Scientist: The target is the zinc D-Ala-D-Ala carboxypeptidase from Eubacteriales.

Target sequence: MQTGAKGASVQKLQQQLAAAGFDPGPADGDFGPRTRRAVEQLQQCCGLKPDGVAGPQTLAALALLLPHQPQPGRRLGPHFAETEFACRCCGLVRVNPRLVHLLEQLREQLGGKPVVINSAYRCAAHNRAVGGARQSQHLPGNAADIAVTGAAPGEVAAAAEKIGFAGVGRYAGFTHVDVRAGGKARWVCT

Starting minibinder: GLDEDEMDEEDRESAENFLAFYFKLSDEEKELVKKIVENFDPEFMKKTMRKIFKKHSLGSLSEDDLEFLHKIMKRNSKFLKRKMGIE

Predicted structure:
Amino acid sequence: MQTGAKGASVQKLQQQLAAAGFDPGPADGDFGPRTRRAVEQLQQCCGLKPDGVAGPQTLAALALLLPHQPQPGRRLGPHFAETEFACRCCGLVRVNPRLVHLLEQLREQLGGKPVVINSAYRCAAHNRAVGGARQSQHLPGNAADIAVTGAAPGEVAAAAEKIGFAGVGRYAGFTHVDVRAGGKARWVCT
Amino acid sequence: GLDEDEMDEEDRESAENFLAFYFKLSDEEKELVKKIVENFDPEFMKKTMRKIFKKHSLGSLSEDDLEFLHKIMKRNSKFLKRKMGIE
């Protein structure tokens, strides 16, 4: 789907874009400039070419960013299953494919050691109860709290910074990584 | 812990989100959470928070979730104690 397209499929795309946090303008079934911009923003956030064309790769990424039931056995990368990213509270998943792409690179940077996903997507109720921020990157599926056997959280954080994670936080027992828009963030929480 | 004027935006949002959860708890549960903020006993916190999460259908708490929550409570303890009516 692209500029000039019309109909029910465009209206569904517009509703999905809005639900994923990208403003397409009114869900009027008319693929106009605002819908094209929302598609470009989605593509940029997911590490896709920002051509404003809602092709198969773009639609697949959008589907991953919407809350959905994880499919048992579905792999999001060679070393990461979709179920590893599900919310501990509701069992649904949202996952930005760029997060998984960078996690694969991080794994390679750390010598192929297993990367354990301890927390990824958090629904609003779970996020609130653990004291997560209102704008936590865990809410849209952009973040993971990880541990790597044989590497300290600080070593994992340094590797994550080198790989290009936008958000990197160091904790005593884990490392937070995320693919937030709008610049880099680094912190230590002791 | 941090006082209100020392807290950045993220500290404030995290503490306020936890307080929103806390104020929905029963009086008995609130008293148990106050004991956590007063003493920070890791085993008492783990047992208490897992019981509360189970009762409220909030899923399981991982060791990482517990560490994160402990750091938020400890880091913002002065602010939290004041809002909880402890100090």

All structures and outcomes here are computed predictions, not measurements.

The first step is Asp64Leu, in binder helix 4. The aspartate hydrogen-bonds to target Asn118 and rests against it and Phe174. Does the substitution hurt binding?

Colleague: Yes, predicted binding suffers, so the start remains our working design. The variant can't be placed reliably on the target. Leucine is bulkier and has no polar group to offer Asn118, which may be why.

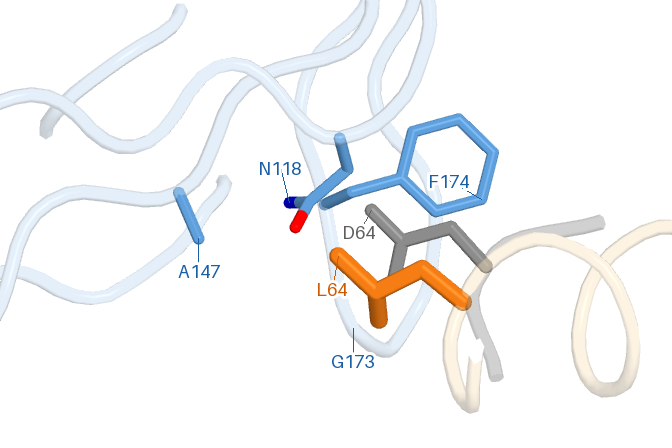
Asp64Leu, with the old side chain gray, the new one orange, and target residues, including Asn118 and Phe174, blue. Each close-up shows one of several predicted models, with close polar atoms joined by dashes; the description keeps to bonds found in a majority of the models.

Scientist: Binder Glu13, in helix 1, only grazes target Ala133, Arg134 and Gln135. Is binding better after Glu13Pro, or not?

Colleague: It's predicted to be far worse, with no dependable binding position. Proline lacks the backbone NH that helices use for hydrogen bonding, so it may distort helix 1.

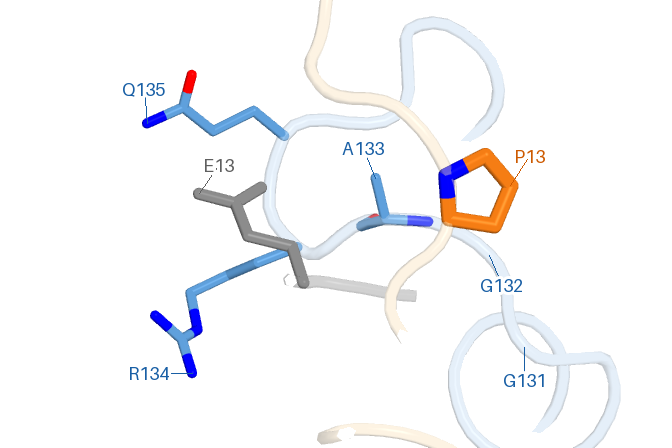
Glu13Pro, overlaid on the earlier design's pose, near target Ala133, Arg134 and Gln135.

Scientist: Binder Leu69, in helix 4, leans on target Val130. After Leu69Met, does the binder hold on more or less avidly?

Colleague: More avidly, the prediction suggests, and Met69 enters the working design. It still meets Val130, while binder Ile72 gains contact with target Gly131 and binder Asp65 leaves Val130. Flexible, unbranched methionine may let the helix settle more comfortably.

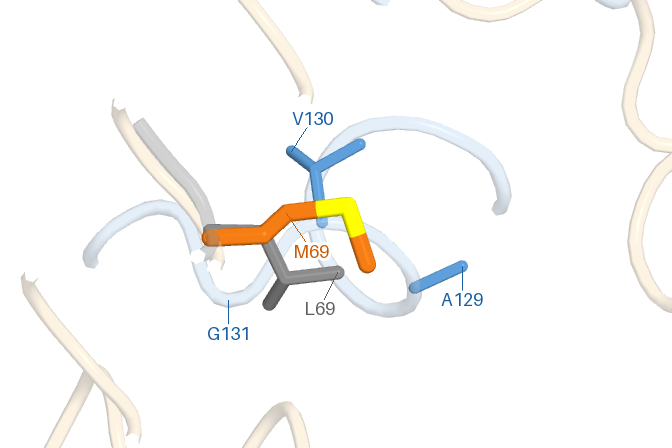
Leu69Met beside target Ala129, Val130 and Gly131.

Scientist: With Met69 in place, binder Asp64 still touches target Asn118 and Phe174. Which way does Asp64Leu shift affinity now?

Colleague: Sharply downward, in the prediction, and the binding position is uncertain. Leucine's bulk and missing hydrogen bond probably remain the trouble.

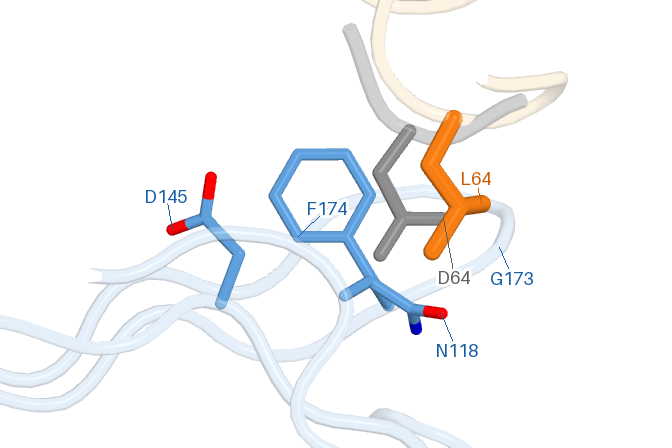
Asp64Leu near target Asn118, Asp145 and Phe174.

Scientist: Met69Ile changes the binder side chain lying against target Val130. Would that variant outcompete the working design?

Colleague: No, it's expected to lose badly, and no clear docking emerges. Isoleucine branches right beside the backbone, unlike leucine or methionine, so shape seems to matter here as well as hydrophobicity.

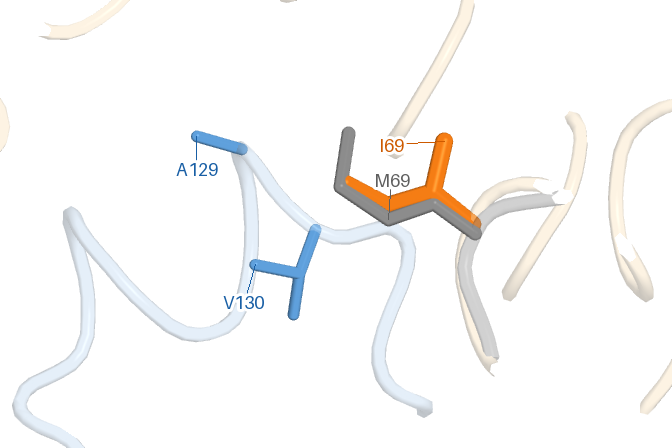
Met69Ile beside target Ala129 and Val130.

Scientist: Asp64Trp puts an aromatic side chain where the binder's aspartate meets target Asn118 and Phe174. Before I order it, does it hurt binding?

Colleague: Yes, modelled binding suffers greatly, and the complex has no trustworthy arrangement. Tryptophan could in principle stack with Phe174, but it is probably too large for this spot.

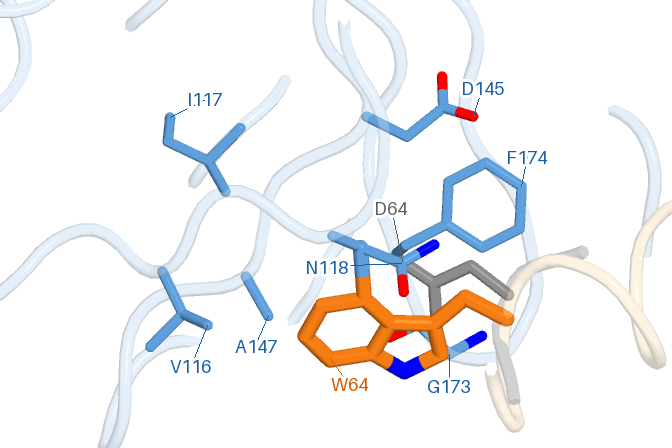
Asp64Trp among target Asn118, Asp145, Ala147 and Phe174.

Scientist: Binder Phe21, in helix 1, covers target Ala129. Is binding better after Phe21Met?

Colleague: No, it's predicted to be worse. Met21 makes no lasting contact with the target. Binder Leu58 shifts from target Ala125 to Ala129, and binder Lys24 no longer sits near the like-charged target Arg128. Losing the ring's broad surface apparently outweighs any relief from repulsion.

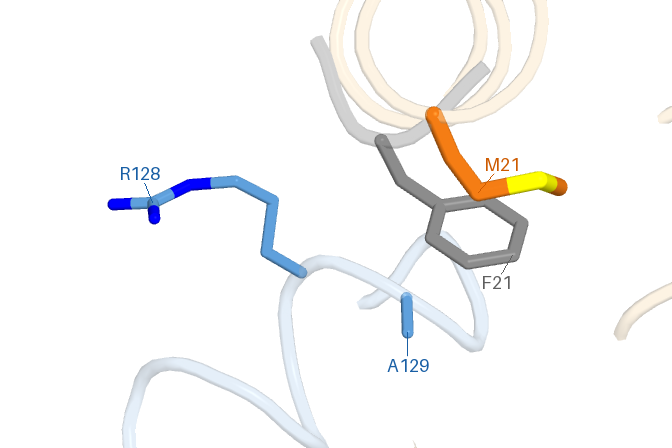
Phe21Met beside target Arg128 and Ala129.

Scientist: Asp64His replaces the binder's aspartate at target Asn118 and Phe174 with a polar ring. Does it bind more or less avidly?

Colleague: Much less avidly, by prediction, with no settled placement. Histidine can form hydrogen bonds, so polarity alone seems insufficient. Like leucine and tryptophan, it is bigger than aspartate.

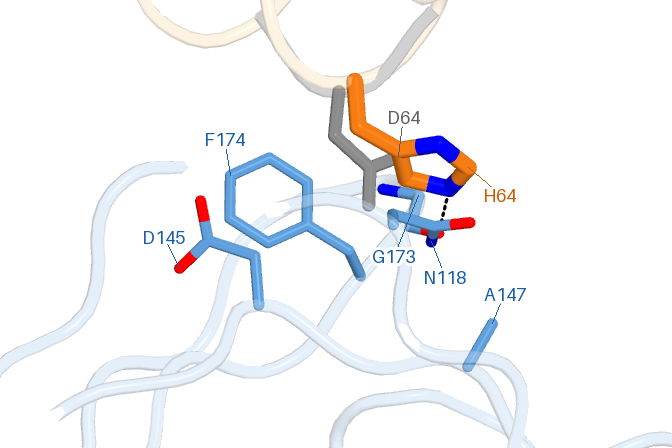
Asp64His near target Asn118, Asp145 and Phe174.

Scientist: This step pairs Leu58Lys with Phe68Leu. Leu58, in a binder loop, touches target Ala125 and hydrogen-bonds through its backbone to His126. Phe68, in helix 4, lies across target Val130, Gly131, Gly132 and Tyr171. Which way does affinity go?

Colleague: Predicted affinity drops steeply, and the new contacts can't be read reliably. A charge at a nonpolar contact or the loss of the ring could each be responsible.

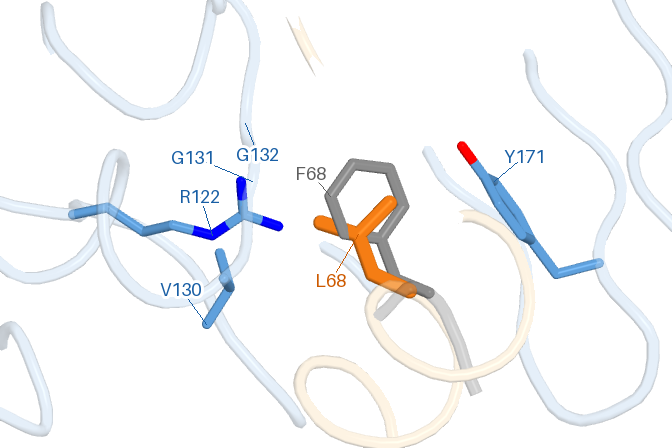
Phe68Leu near target Val130, Gly131, Gly132 and Tyr171.

Scientist: The binder's loop residue Gly59 just brushes target Arg88 and Cys89, and its Met69 meets target Val130. Would Gly59Ile with Met69Trp outcompete the working design?

Colleague: No, it's expected to lose by a wide margin, with no convincing fit. Isoleucine may restrict the loop, or tryptophan may crowd Val130. This step can't separate the two.

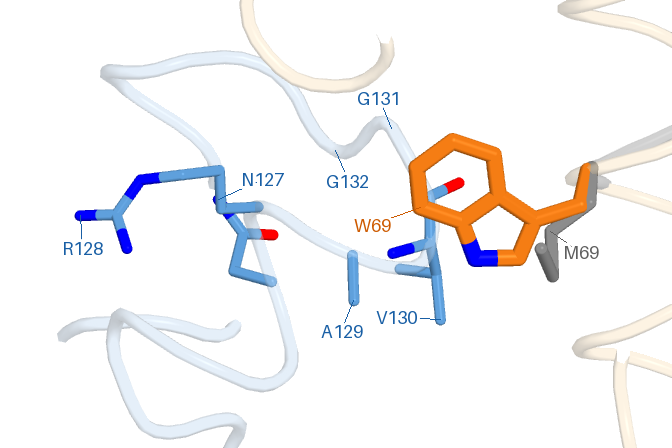
Met69Trp, overlaid on the earlier design's pose, near target Ala129, Val130 and Gly131.

Scientist: Gly59Phe and Ser62Asp come together in that binder loop. Gly59 skims target Arg88 and Cys89, and Ser62 skims target Arg88 and Asn118. Does the pair hurt binding?

Colleague: Yes, computed binding suffers severely, and the binder's position is unclear. Such faint contacts don't explain that, though a change in loop shape might.

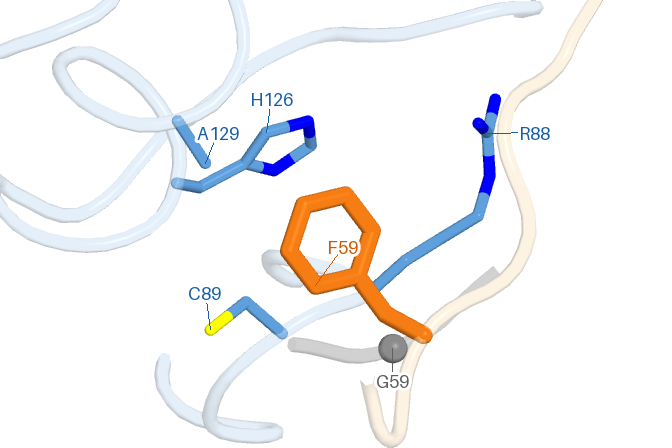
Gly59Phe near target Arg88, Cys89 and His126.

Scientist: Binder Phe18, in helix 1, hardly reaches target Arg128, Ala129 and Gly131. Binder Phe53, in helix 3, presses against target His126, Ala129 and Val130. Is binding better after Phe18Leu plus Phe53Leu?

Colleague: No, it's predicted to be far worse, without a reliable docking. The smaller side chains may leave gaps at the interface or within the binder, but neither can be singled out.

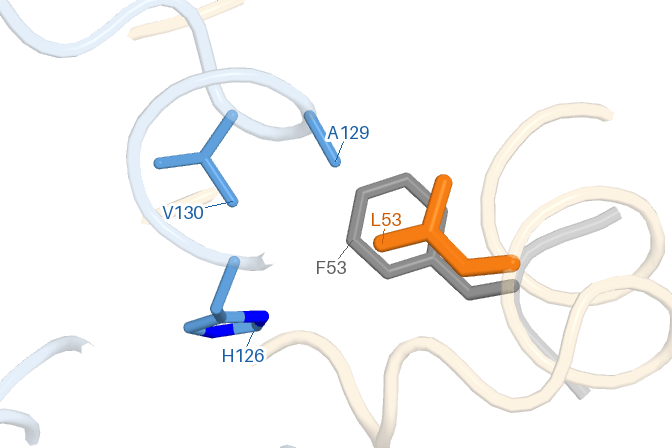
Phe53Leu beside target His126, Ala129 and Val130.

Scientist: Next is Asp64Trp with Glu67Ile, both in helix 4. Asp64 meets target Asn118 and Phe174. Glu67 hydrogen-bonds to the target backbone at Ala172 and Gly173 and touches Ala172 and Phe174. Is binding more or less avid?

Colleague: Far less, as modelled, and no clear complex forms. Tryptophan already fares badly alone, so the cost of losing Glu67's hydrogen bonds is unknown.

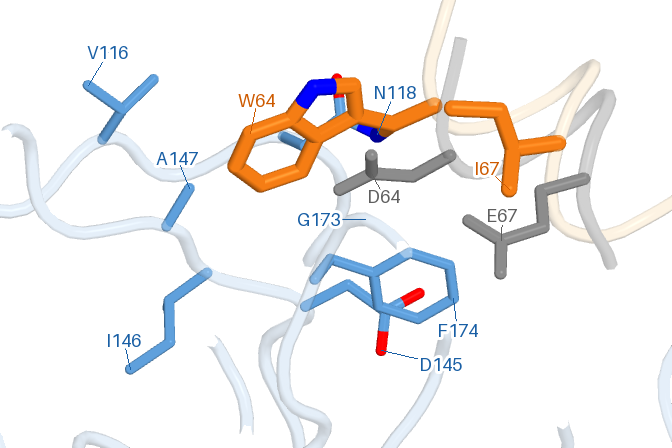
Asp64Trp and Glu67Ile near target Asn118, Gly173 and Phe174.

Scientist: Asp64Ser shortens the binder side chain that hydrogen-bonds to target Asn118 and touches Phe174. Predict which way affinity shifts.

Colleague: Strongly upward, the prediction says, and Ser64 joins the working design. Serine keeps those contacts, while binder Ser62 now nestles against target Arg88 and Asn118 and hydrogen-bonds to the Asn118 backbone. A smaller polar residue probably lets the loop draw closer. Removing a negative charge near target Asp145 may also help.

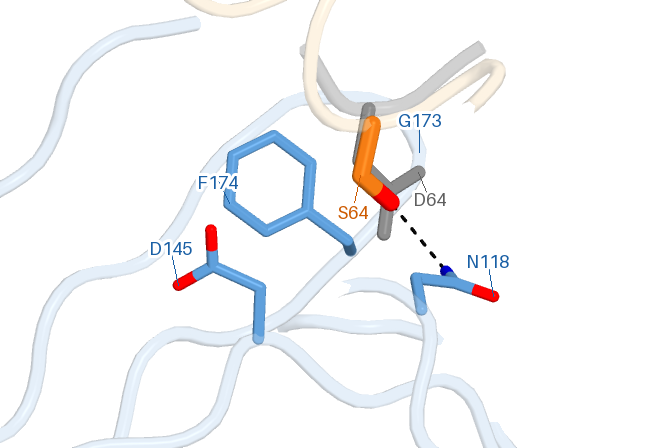
Asp64Ser near target Asn118, Asp145 and Phe174.

Scientist: Binder Ser60, in the loop, hydrogen-bonds with target Arg88, including backbone to backbone. Binder Ser64 engages target Asn118 and Phe174. Would Ser60Glu with Ser64Trp outcompete the working design?

Colleague: No, it's expected to fall far behind, with its placement in doubt. Bulk at 64 is a likely cause, given the earlier steps, so Glu60 can't be judged separately.

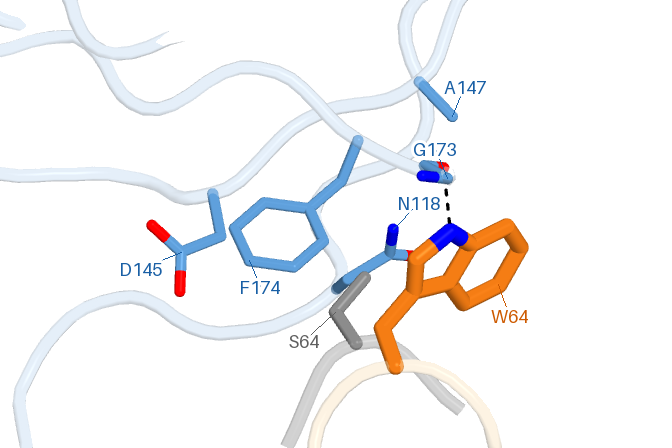
Ser64Trp near target Asn118, Asp145 and Phe174.

Scientist: Binder Asn17, in helix 1, touches target Arg128 and hydrogen-bonds to the Gly132 backbone. Binder Lys71, in helix 4, touches target Cys189 and Thr190 and hydrogen-bonds to the latter's backbone. Before I order Asn17Gln with Lys71His, does the pair hurt binding?

Colleague: No, it's predicted to help, and both enter the working design. Gln17 keeps the asparagine's contacts and also reaches target Arg134, while binder Ala20 now meets Arg128. His71 keeps Cys189 but loses Thr190. Glutamine's extra length may be useful, but neither substitution can be credited alone.

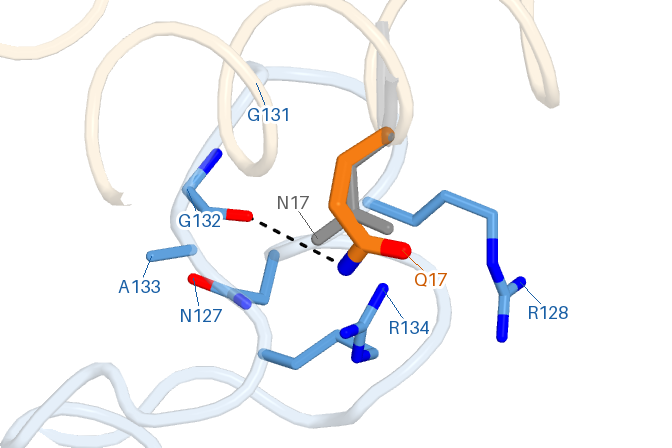
Asn17Gln beside target Arg128, Gly132 and Arg134.

Scientist: Binder Asp65, in helix 4, hydrogen-bonds to target Ser119 and sits near the like-charged target Asp145. Is binding better after Asp65Glu, or not?

Colleague: Not better. Predicted binding is about the same, so Asp65 stays. Glutamate hydrogen-bonds to target Ser119 and His126 and lies against both and Val130. However, binder Ala20 loses target Arg128, and binder Ser64 loses its hydrogen bond to target Asn118. The gains and losses may cancel.

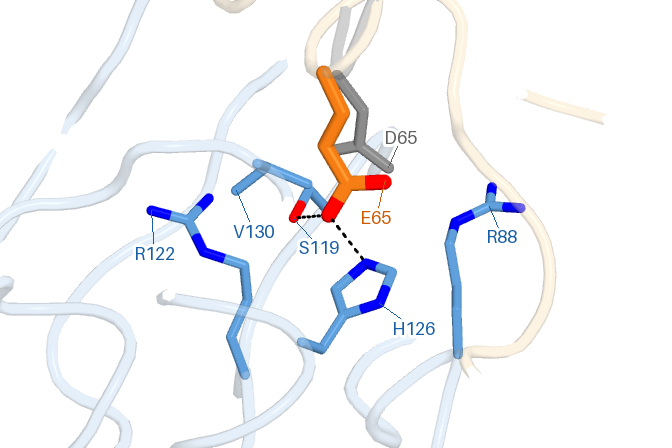
Asp65Glu near target Ser119, His126 and Val130.

Scientist: Which design is best overall?

Colleague: The one carrying Asn17Gln, Asp64Ser, Leu69Met and Lys71His. It is predicted to bind far better than the start, with a confidently modelled interface.

Its sequence: GLDEDEMDEEDRESAEQFLAFYFKLSDEEKELVKKIVENFDPEFMKKTMRKIFKKHSLGSLSESDLEFMHHIMKRNSKFLKRKMGIE

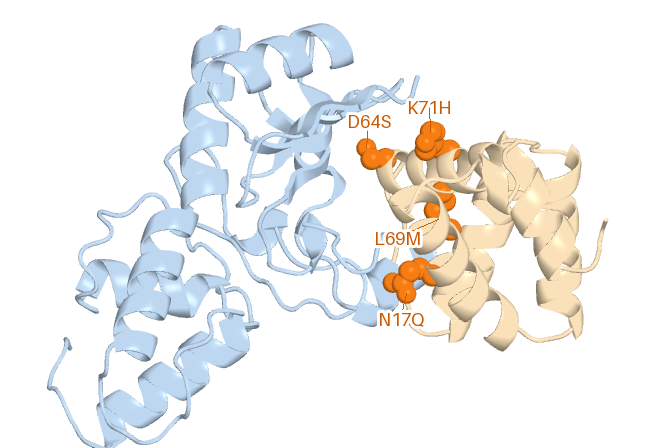
The whole final complex, with the target pale blue, the binder pale orange, and side chains that differ from the start as orange spheres.

Scientist: So what does this target want from a binder?

Colleague: The predictions favor hydrophobic cover over the target stretch from Ala125 to Gly132: phenylalanines at binder positions 21, 53 and 68, leucine at 58 and flexible methionine at 69. Of these, only 21 and 69 are varied alone.

Polar binder residues surround that patch. Ser14, Gln17 and Glu67 hydrogen-bond to the target backbone, and Glu13 forms a salt bridge with target Arg134. Binder Ser60 and Ser62 hold the loop against target Arg88 and Asn118. Position 64 does best with a small polar side chain, serine above aspartate, while 65 accepts either acidic residue.

The predictions argue against leucine, histidine or tryptophan at 64, isoleucine at 69, proline at 13, and trading the ring at 21 for methionine.